The target was a GCN5 family acetyltransferase from Bacillales, with this sequence: MNKVRLVRPSMEYREPYMSFYADWINSGEPMVPWVVGQAPDDFEAMLEFLYAEDSEEKLSNPHWVPHSTYWLLNEENLVVGAVNIRHRLNEKLLNSGGHIGYGIRPGSRRKGYASALLGEALEITKAMGLDQVLLVCDKDNLGSEKTILKHGGRFESEFTEDDGNIVKRFWIRLGG

The starting design was a minibinder of 72 residues: SREEAYRRLAEGFGDEELVRRIREYLDENGLDIFDFMERYGLKLDDESDPDITQRIYARAKRRIKELLARAR

A model of the two together, with the target as the first chain:
Amino acid sequence: MNKVRLVRPSMEYREPYMSFYADWINSGEPMVPWVVGQAPDDFEAMLEFLYAEDSEEKLSNPHWVPHSTYWLLNEENLVVGAVNIRHRLNEKLLNSGGHIGYGIRPGSRRKGYASALLGEALEITKAMGLDQVLLVCDKDNLGSEKTILKHGGRFESEFTEDDGNIVKRFWIRLGG
Amino acid sequence: SREEAYRRLAEGFGDEELVRRIREYLDENGLDIFDFMERYGLKLDDESDPDITQRIYARAKRRIKELLARAR
């Protein structure tokens, strides 16, 4: 029961996305990926935000990278997750952010959605022409680590962030 | 400035009440807001990765709430 698909954000999914966003707000948890923090009250404006920097030509912040957002839909057409894919790495992403940031709807966890989301995201990065992707998880986040390893992640190193948090860095090779 | 720092914390945490509690705590203990921010890896002018910055703020929020609860 883990048939899912990643879709590009659009008005078509407004209602299920608003429900997804409400769950994050009600949970009080940090919203992941970071783009989920953009309030969808003006849904068209929120969509413009998600597409604003999806290519090199559109970048307004010289310290950032092109990135794209996808929403994870289940068989019931509920939004159960989101993923932000960075098209390349800058220094901070190479150290501790990685290519793929994702999160699962707070009420929908432990149903295999994280693994399915990552699998779909890896196909997208392969189609983008990437040879390998960097995945990062907190050292104490064993669930994320297991998901990364399941998809062929090979441990490279640890990195200590500015607040002392330690992350583990893994590379996944995208076959050819 | 100190007021700019508190404004940035309010934006980053999304929690005005928490920031008022932080100010009260720092004033009561004679602590400097900039030293406090450095303790939690929070930067006034962070031009880098918004995802990394958001995660640092989330960890700081949790740690600071624990600190304030124990300060009773």

Every structure here was modeled, and every effect on binding was predicted rather than measured.

The first step was D51A, in the binder's fourth helix. Asp51 had rested against the target's Trp34 and formed a salt bridge with its Arg86. Predicted affinity rose, and the variant became the running best. Ala51 only grazed target Trp34, Arg86 and Leu93, while the binder's Ser48 gained a backbone hydrogen bond to target Trp64. Burying a carboxylate beside an indole ring may have cost more than the salt bridge repaid.

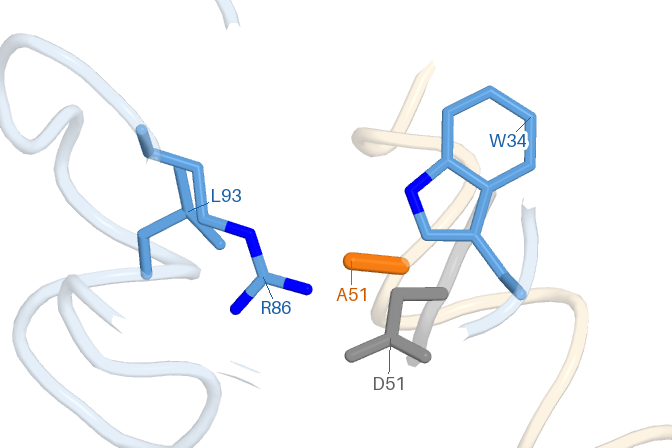
D51A beside target Trp34, Arg86 and Leu93, with the old side chain in gray, the new one in orange and target residues in blue. Here and below, any dashes link polar atoms that lie close in one sampled model; a bond that most other predictions lack is treated as absent in the text.

Further along that helix came R59S. The binder's Arg59 had formed salt bridges with the target's Glu161 and Asp163 and lain against its Asn165. Predicted affinity fell sharply, and the mutation was dropped. The variant could not be placed reliably on the target, probably because serine has neither the charge nor the reach to engage that acidic patch.

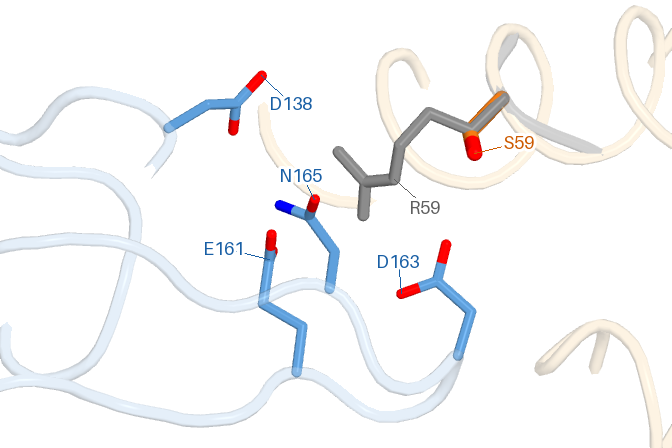
R59S laid onto the earlier design's pose, with target Asp138, Glu161, Asp163 and Asn165.

The next step paired I56V with R59L. Binder Ile56 had just brushed target Asp163, one of Arg59's salt bridge partners. This pair came out far behind the running best in the prediction, with no dependable binding arrangement. Leucine offers more bulk than serine but still no positive charge, a plausible cause, although the valine may have contributed.

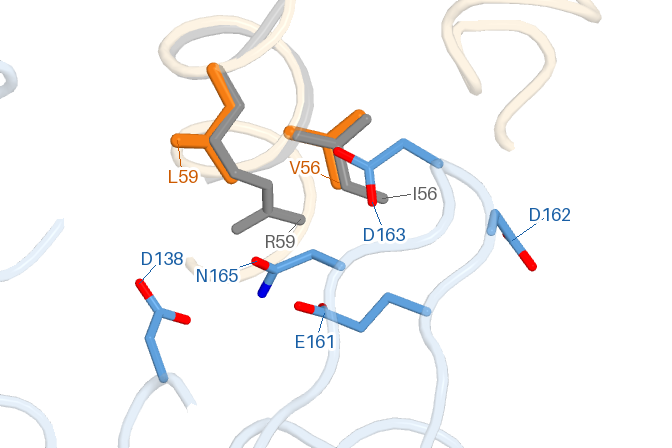
R59L and I56V laid onto the earlier design's pose, with target Asp138, Glu161, Asp162, Asp163 and Asn165.

Then G41S arrived with R59Y. Gly41, in a binder loop, had skimmed the target's Asp162 and Asp163, on the same acidic stretch that held Arg59. The combination was predicted to be strongly deleterious, and again no trustworthy complex emerged. Tyrosine is long and can donate a hydrogen bond, but it is neutral. The serine's share was unknown, yet all three replacements of Arg59 suggested a need for its charge.

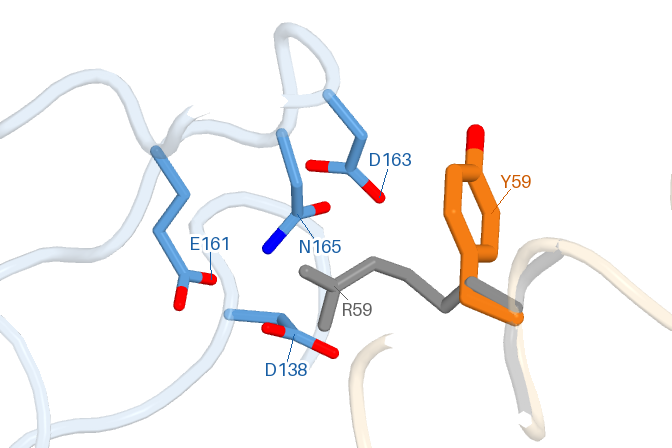
R59Y laid onto the earlier design's pose, with target Asp138, Glu161, Asp163 and Asn165.

Still on the Ala51 design, the following step made E47D and I52Y. The binder's loop residue Glu47 had touched target His63 and made a backbone hydrogen bond to Trp64, while binder Ile52 had leaned on target Lys92 and Leu93. Predicted affinity was higher, and both mutations were kept. Asp47 retained only the His63 contact. Tyr52 stayed against Lys92, reached target Ser96, Glu161 and Asp162, and hydrogen bonded to both the backbone and side chain of Asp162. A ring spanning the gap with a hydroxyl at its tip seemed the likelier source of the gain, though neither mutation was tested alone.

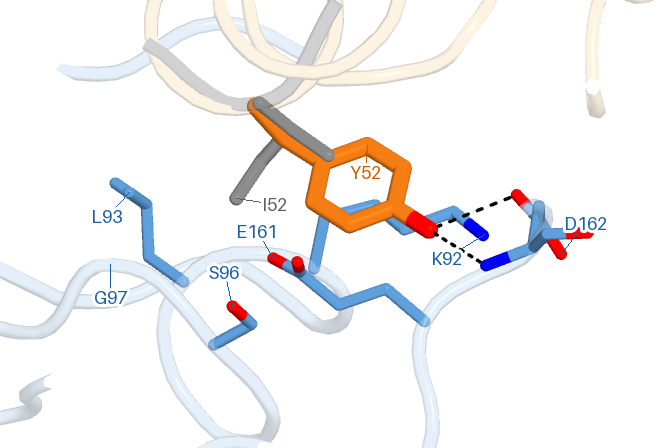
I52Y among target Lys92, Leu93, Ser96, Gly97, Glu161 and Asp162.

Next were S48Y and Q54T. Binder Ser48 had contacted target Lys92 alongside its backbone bond to Trp64, and binder Gln54 had lain against target Trp34. The pair was predicted to be beneficial and joined the running best. Tyr48 settled against the target's Asn61 and Trp64, and Thr54 stayed on Trp34. The binder's Asp49 also exchanged target Asn90 and Leu93 for Trp64 and Lys92. Fuller coverage of Trp64 might explain the result, since a broad indole surface suits an aromatic neighbor, but the threonine could have mattered too.

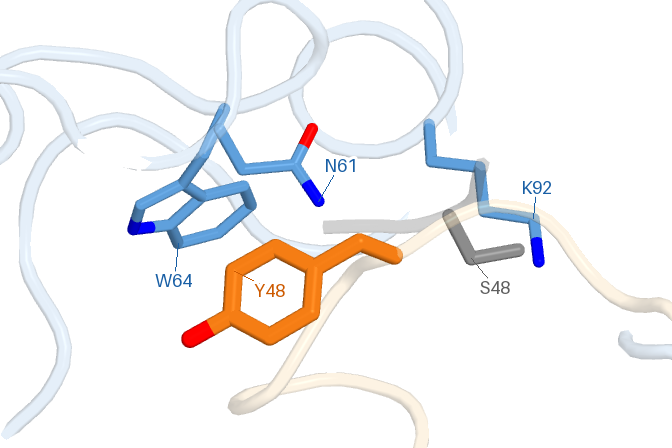
S48Y with target Asn61, Trp64 and Lys92.

Four mutations then came together: G12K, R21A, F34L and D46P. The first three sat in the binder's first, second and third helices, without lasting target contact, and its loop residue Asp46 had only grazed target Lys92. The set came out ahead in the prediction, and all four were carried forward. None of the new residues held on to the target, and binder Lys43 even lost its salt bridge to target Asp162, so the contacts did not explain the gain. A stiffer loop or a steadier helix was possible.

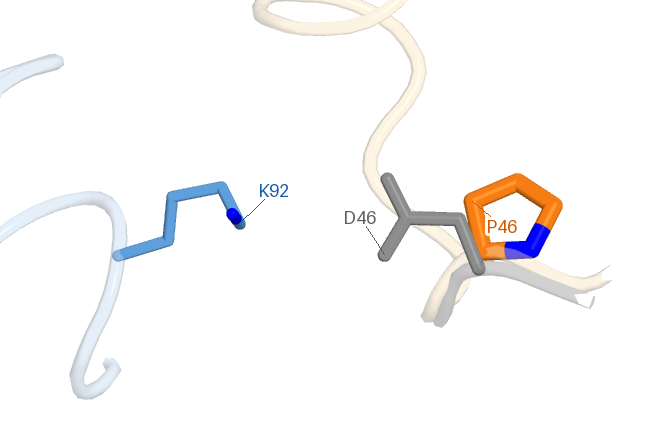
D46P shown with the target's Lys92.

On that new running best came Y40N with K43T. Tyr40, in the binder's third helix, had lightly touched target Asp163, and Lys43, in the loop after it, had lightly touched target Asp162. The pair was predicted to be neutral and was not kept. Asn40 remained close to Asp163, while Thr43 made no stable contact. The binder's loop changed its grip: Pro46 gained backbone hydrogen bonds to target Asn61 and Trp64, and binder Asp47 bonded to Asn61, but binder Tyr48 and Asp49 let go of Trp64. Gains and losses may have canceled.

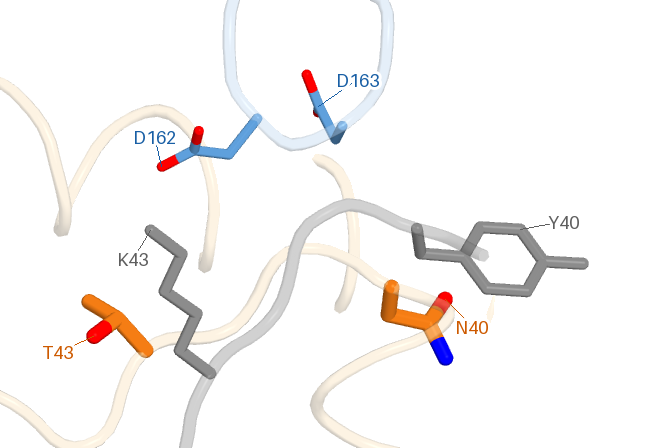
Y40N and K43T with target Asp162 and Asp163.

Y40N was then tried by itself, removing the ring that had brushed target Asp163. Predicted affinity was lower, so the tyrosine stayed. Asn40 made the same faint contact, and binder Lys43 regained its salt bridge to target Asp162, which left the decline unexplained by the interface. Perhaps the ring supported the binder's own fold, or asparagine suited the helix poorly.

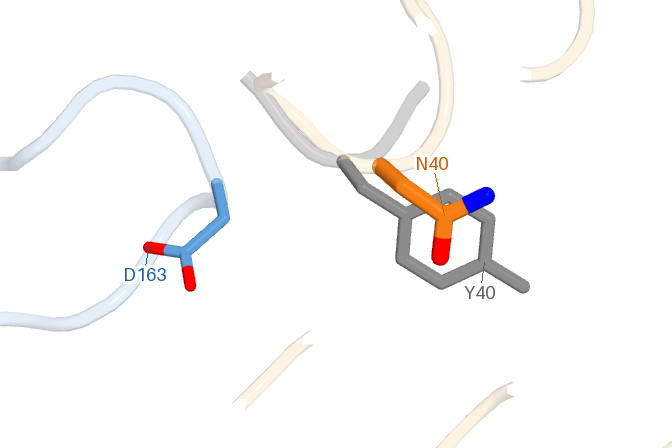
Y40N next to the target's Asp163.

Another step combined Y40N with A58M. With Tyr40 at the edge of target Asp163, the binder's Ala58 had sat on the fourth helix against target Pro30. Together the mutations were expected to hurt badly, and they were discarded. Both new residues kept those partners, while binder Tyr48 moved from target Trp64 to Lys92. The drop was larger than for Y40N alone, suggesting that methionine was an awkward fit where a methyl group had sufficed.

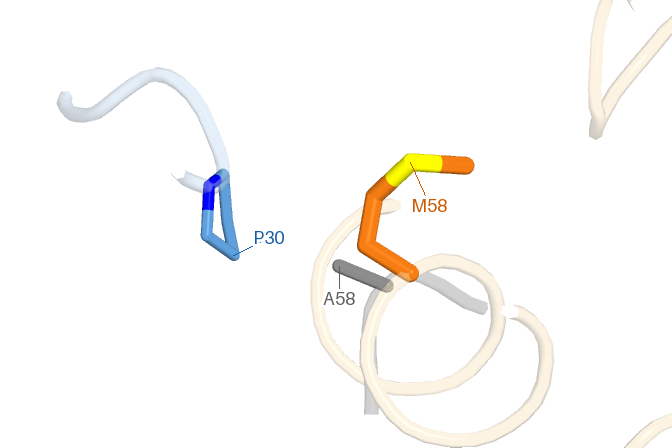
A58M against the target's Pro30.

A58M was next paired with K43T, replacing the alanine on target Pro30 and the lysine that skimmed target Asp162. Predicted affinity was about unchanged, and the running best stood. Met58 only grazed Pro30, Thr43 had no lasting partner, and the binder's loop made the same new hydrogen bonds to target Asn61 and Trp64 as before. Both variants carrying Thr43 showed this shift and broke even, so it may have offset an unfavorable companion mutation.

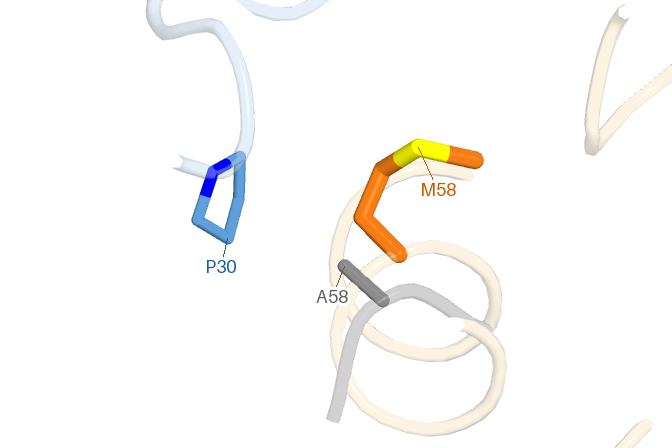
A58M drawn with target Pro30.

Then came S1M with Y40N. Ser1, at the binder's amino terminus, had made no regular contact with the target, and Tyr40 had its light touch on target Asp163. Predicted affinity fell steeply, and neither was kept. Met1 stayed off the interface, Asn40 still brushed Asp163, and binder Arg63 gained a salt bridge to that same aspartate. These contacts gave no reason for a larger loss than with Y40N alone.

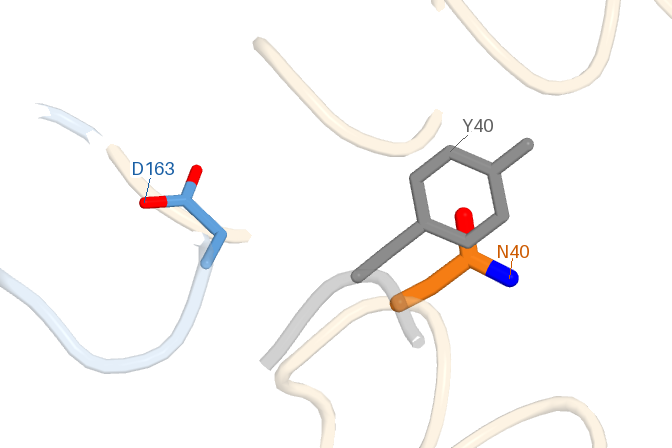
Y40N drawn with target Asp163.

S1M was also combined with A58M, changing the binder's free terminus and its alanine on target Pro30. This variant came out behind the running best in the prediction. Met1 found no partner and Met58 still lay against Pro30, so the contacts offered little explanation. Crowding at position 58 was possible, but could not be separated from the terminal change.

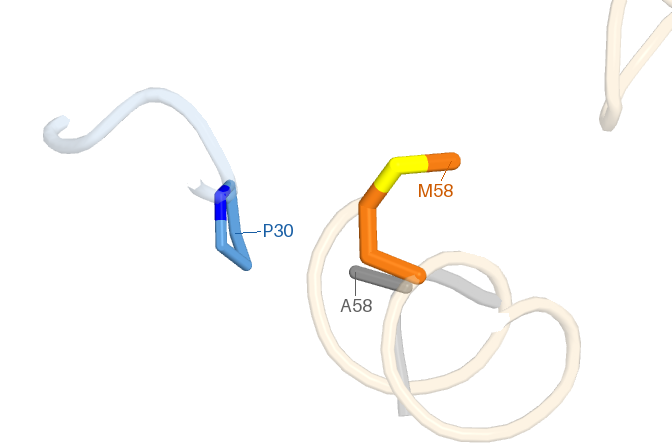
A58M beside the target's Pro30.

The single mutation P50A followed. Pro50, at the start of the binder's fourth helix, had nestled against the target's Trp34 and Trp64. The change was predicted to be severely deleterious, and proline was retained. Ala50 still touched both tryptophans, but binder Tyr48 lost its hold on Trp64. Proline's ring stacks well on aromatic faces and restricts the backbone, so it probably both filled this site and positioned the preceding loop.

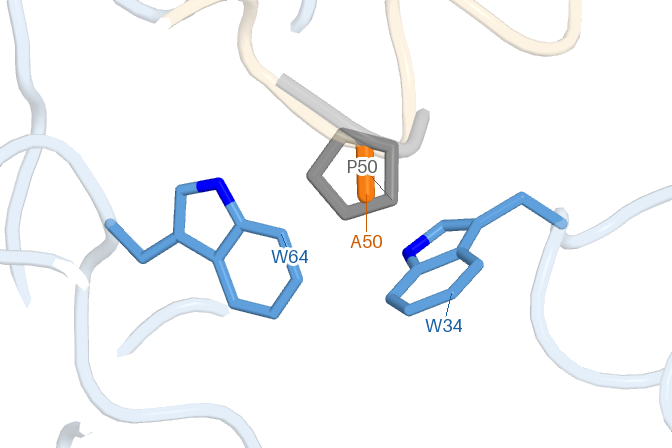
P50A with target Trp34 and Trp64.

The next step made E16L, L42F, Y52S and L67E. The binder's Glu16 in the second helix, Leu42 in the loop and Leu67 in the fourth helix had no persistent target contacts. Its Tyr52 had lain against target Lys92, Glu161 and Asp162, hydrogen bonding to the last. Predicted affinity was far lower, and the set was rejected. No reliable complex was obtained. Serine was probably too short to do the tyrosine's job, although the other mutations could have disturbed the fold.

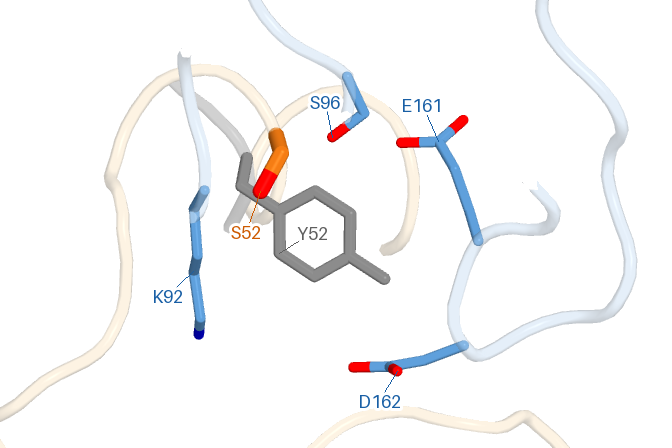
Y52S with target Lys92, Ser96, Glu161 and Asp162.

R55F changed another residue on the binder's fourth helix, where Arg55 had formed a salt bridge with target Glu161. The mutation was expected to hurt greatly and was set aside. The variant had no convincing placement on the target. Phenylalanine would put a nonpolar ring beside a carboxylate, and the lost charge pairing was the likely cause.

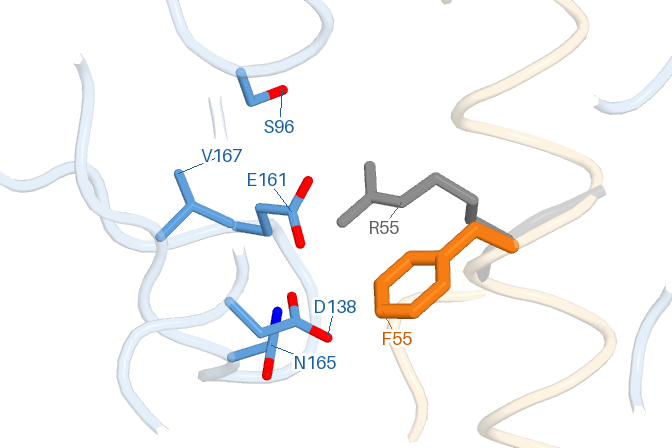
R55F laid onto the earlier design's pose, with target Ser96, Asp138, Glu161, Asn165 and Val167.

G41D then came with A51V. Binder Gly41 had skimmed target Asp162 and Asp163, and binder Ala51 by now rested on target Trp34 and Trp64. The pair came out far behind in the prediction and was not kept. Asp41 remained near those aspartates, where like charges may have repelled. Val51 kept the tryptophans and added target Arg86 and Leu93, but its branched side chain may have crowded the site. Either mutation could have been responsible.

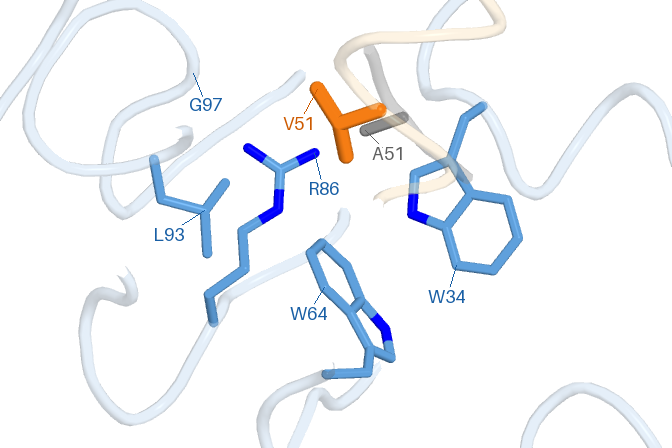
A51V among target Trp34, Trp64, Arg86, Leu93 and Gly97.

The overall best was therefore the design from the seventh step, carrying G12K, R21A, F34L, D46P, E47D, S48Y, D51A, I52Y and Q54T. Its predicted affinity was far higher than the starting design's, and its interface was modeled with confidence.

Its sequence was: SREEAYRRLAEKFGDEELVRAIREYLDENGLDILDFMERYGLKLDPDYDPAYTTRIYARAKRRIKELLARAR

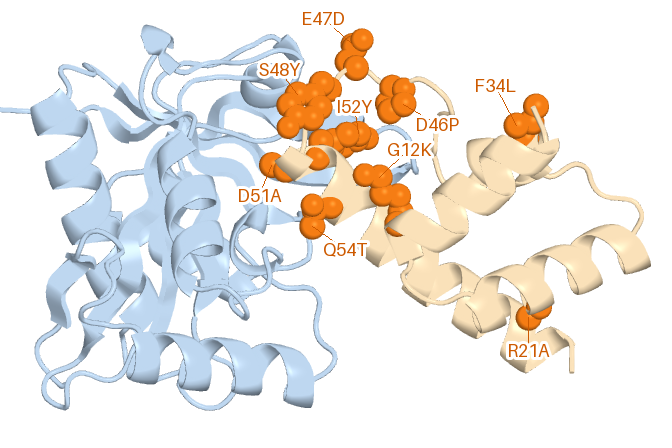
The whole final complex, with the target in pale blue, the binder in pale orange and side chains that differ from the start as orange spheres.

What the predictions favored was a binder whose fourth helix and preceding loop served two different surfaces. On the target's aromatic surface, Trp34 and Trp64, they favored close, compact packing: a rigid proline at binder position 50 and a small, uncharged alanine at 51. The binder's Tyr48 and Asp49 further covered Trp64, and its Thr54 rested on Trp34. Against target Pro30, alanine was enough at binder position 58.

On the target's acidic stretch, Glu161 to Asp163, the predictions favored long, positively charged side chains, the binder's Arg55 and Arg59. These were supported by its Ile56 against Asp163 and by Tyr52, an aromatic hydrogen bond donor able to reach Asp162.

The clearest things to avoid were replacing either arginine with a neutral residue, removing Pro50, and making Y40N on its own. Less certainly, because those mutations came with others, the predictions also disfavored a short side chain at binder position 52, extra bulk at 51 or 58, and a negative charge at 41, facing a target surface that was already acidic.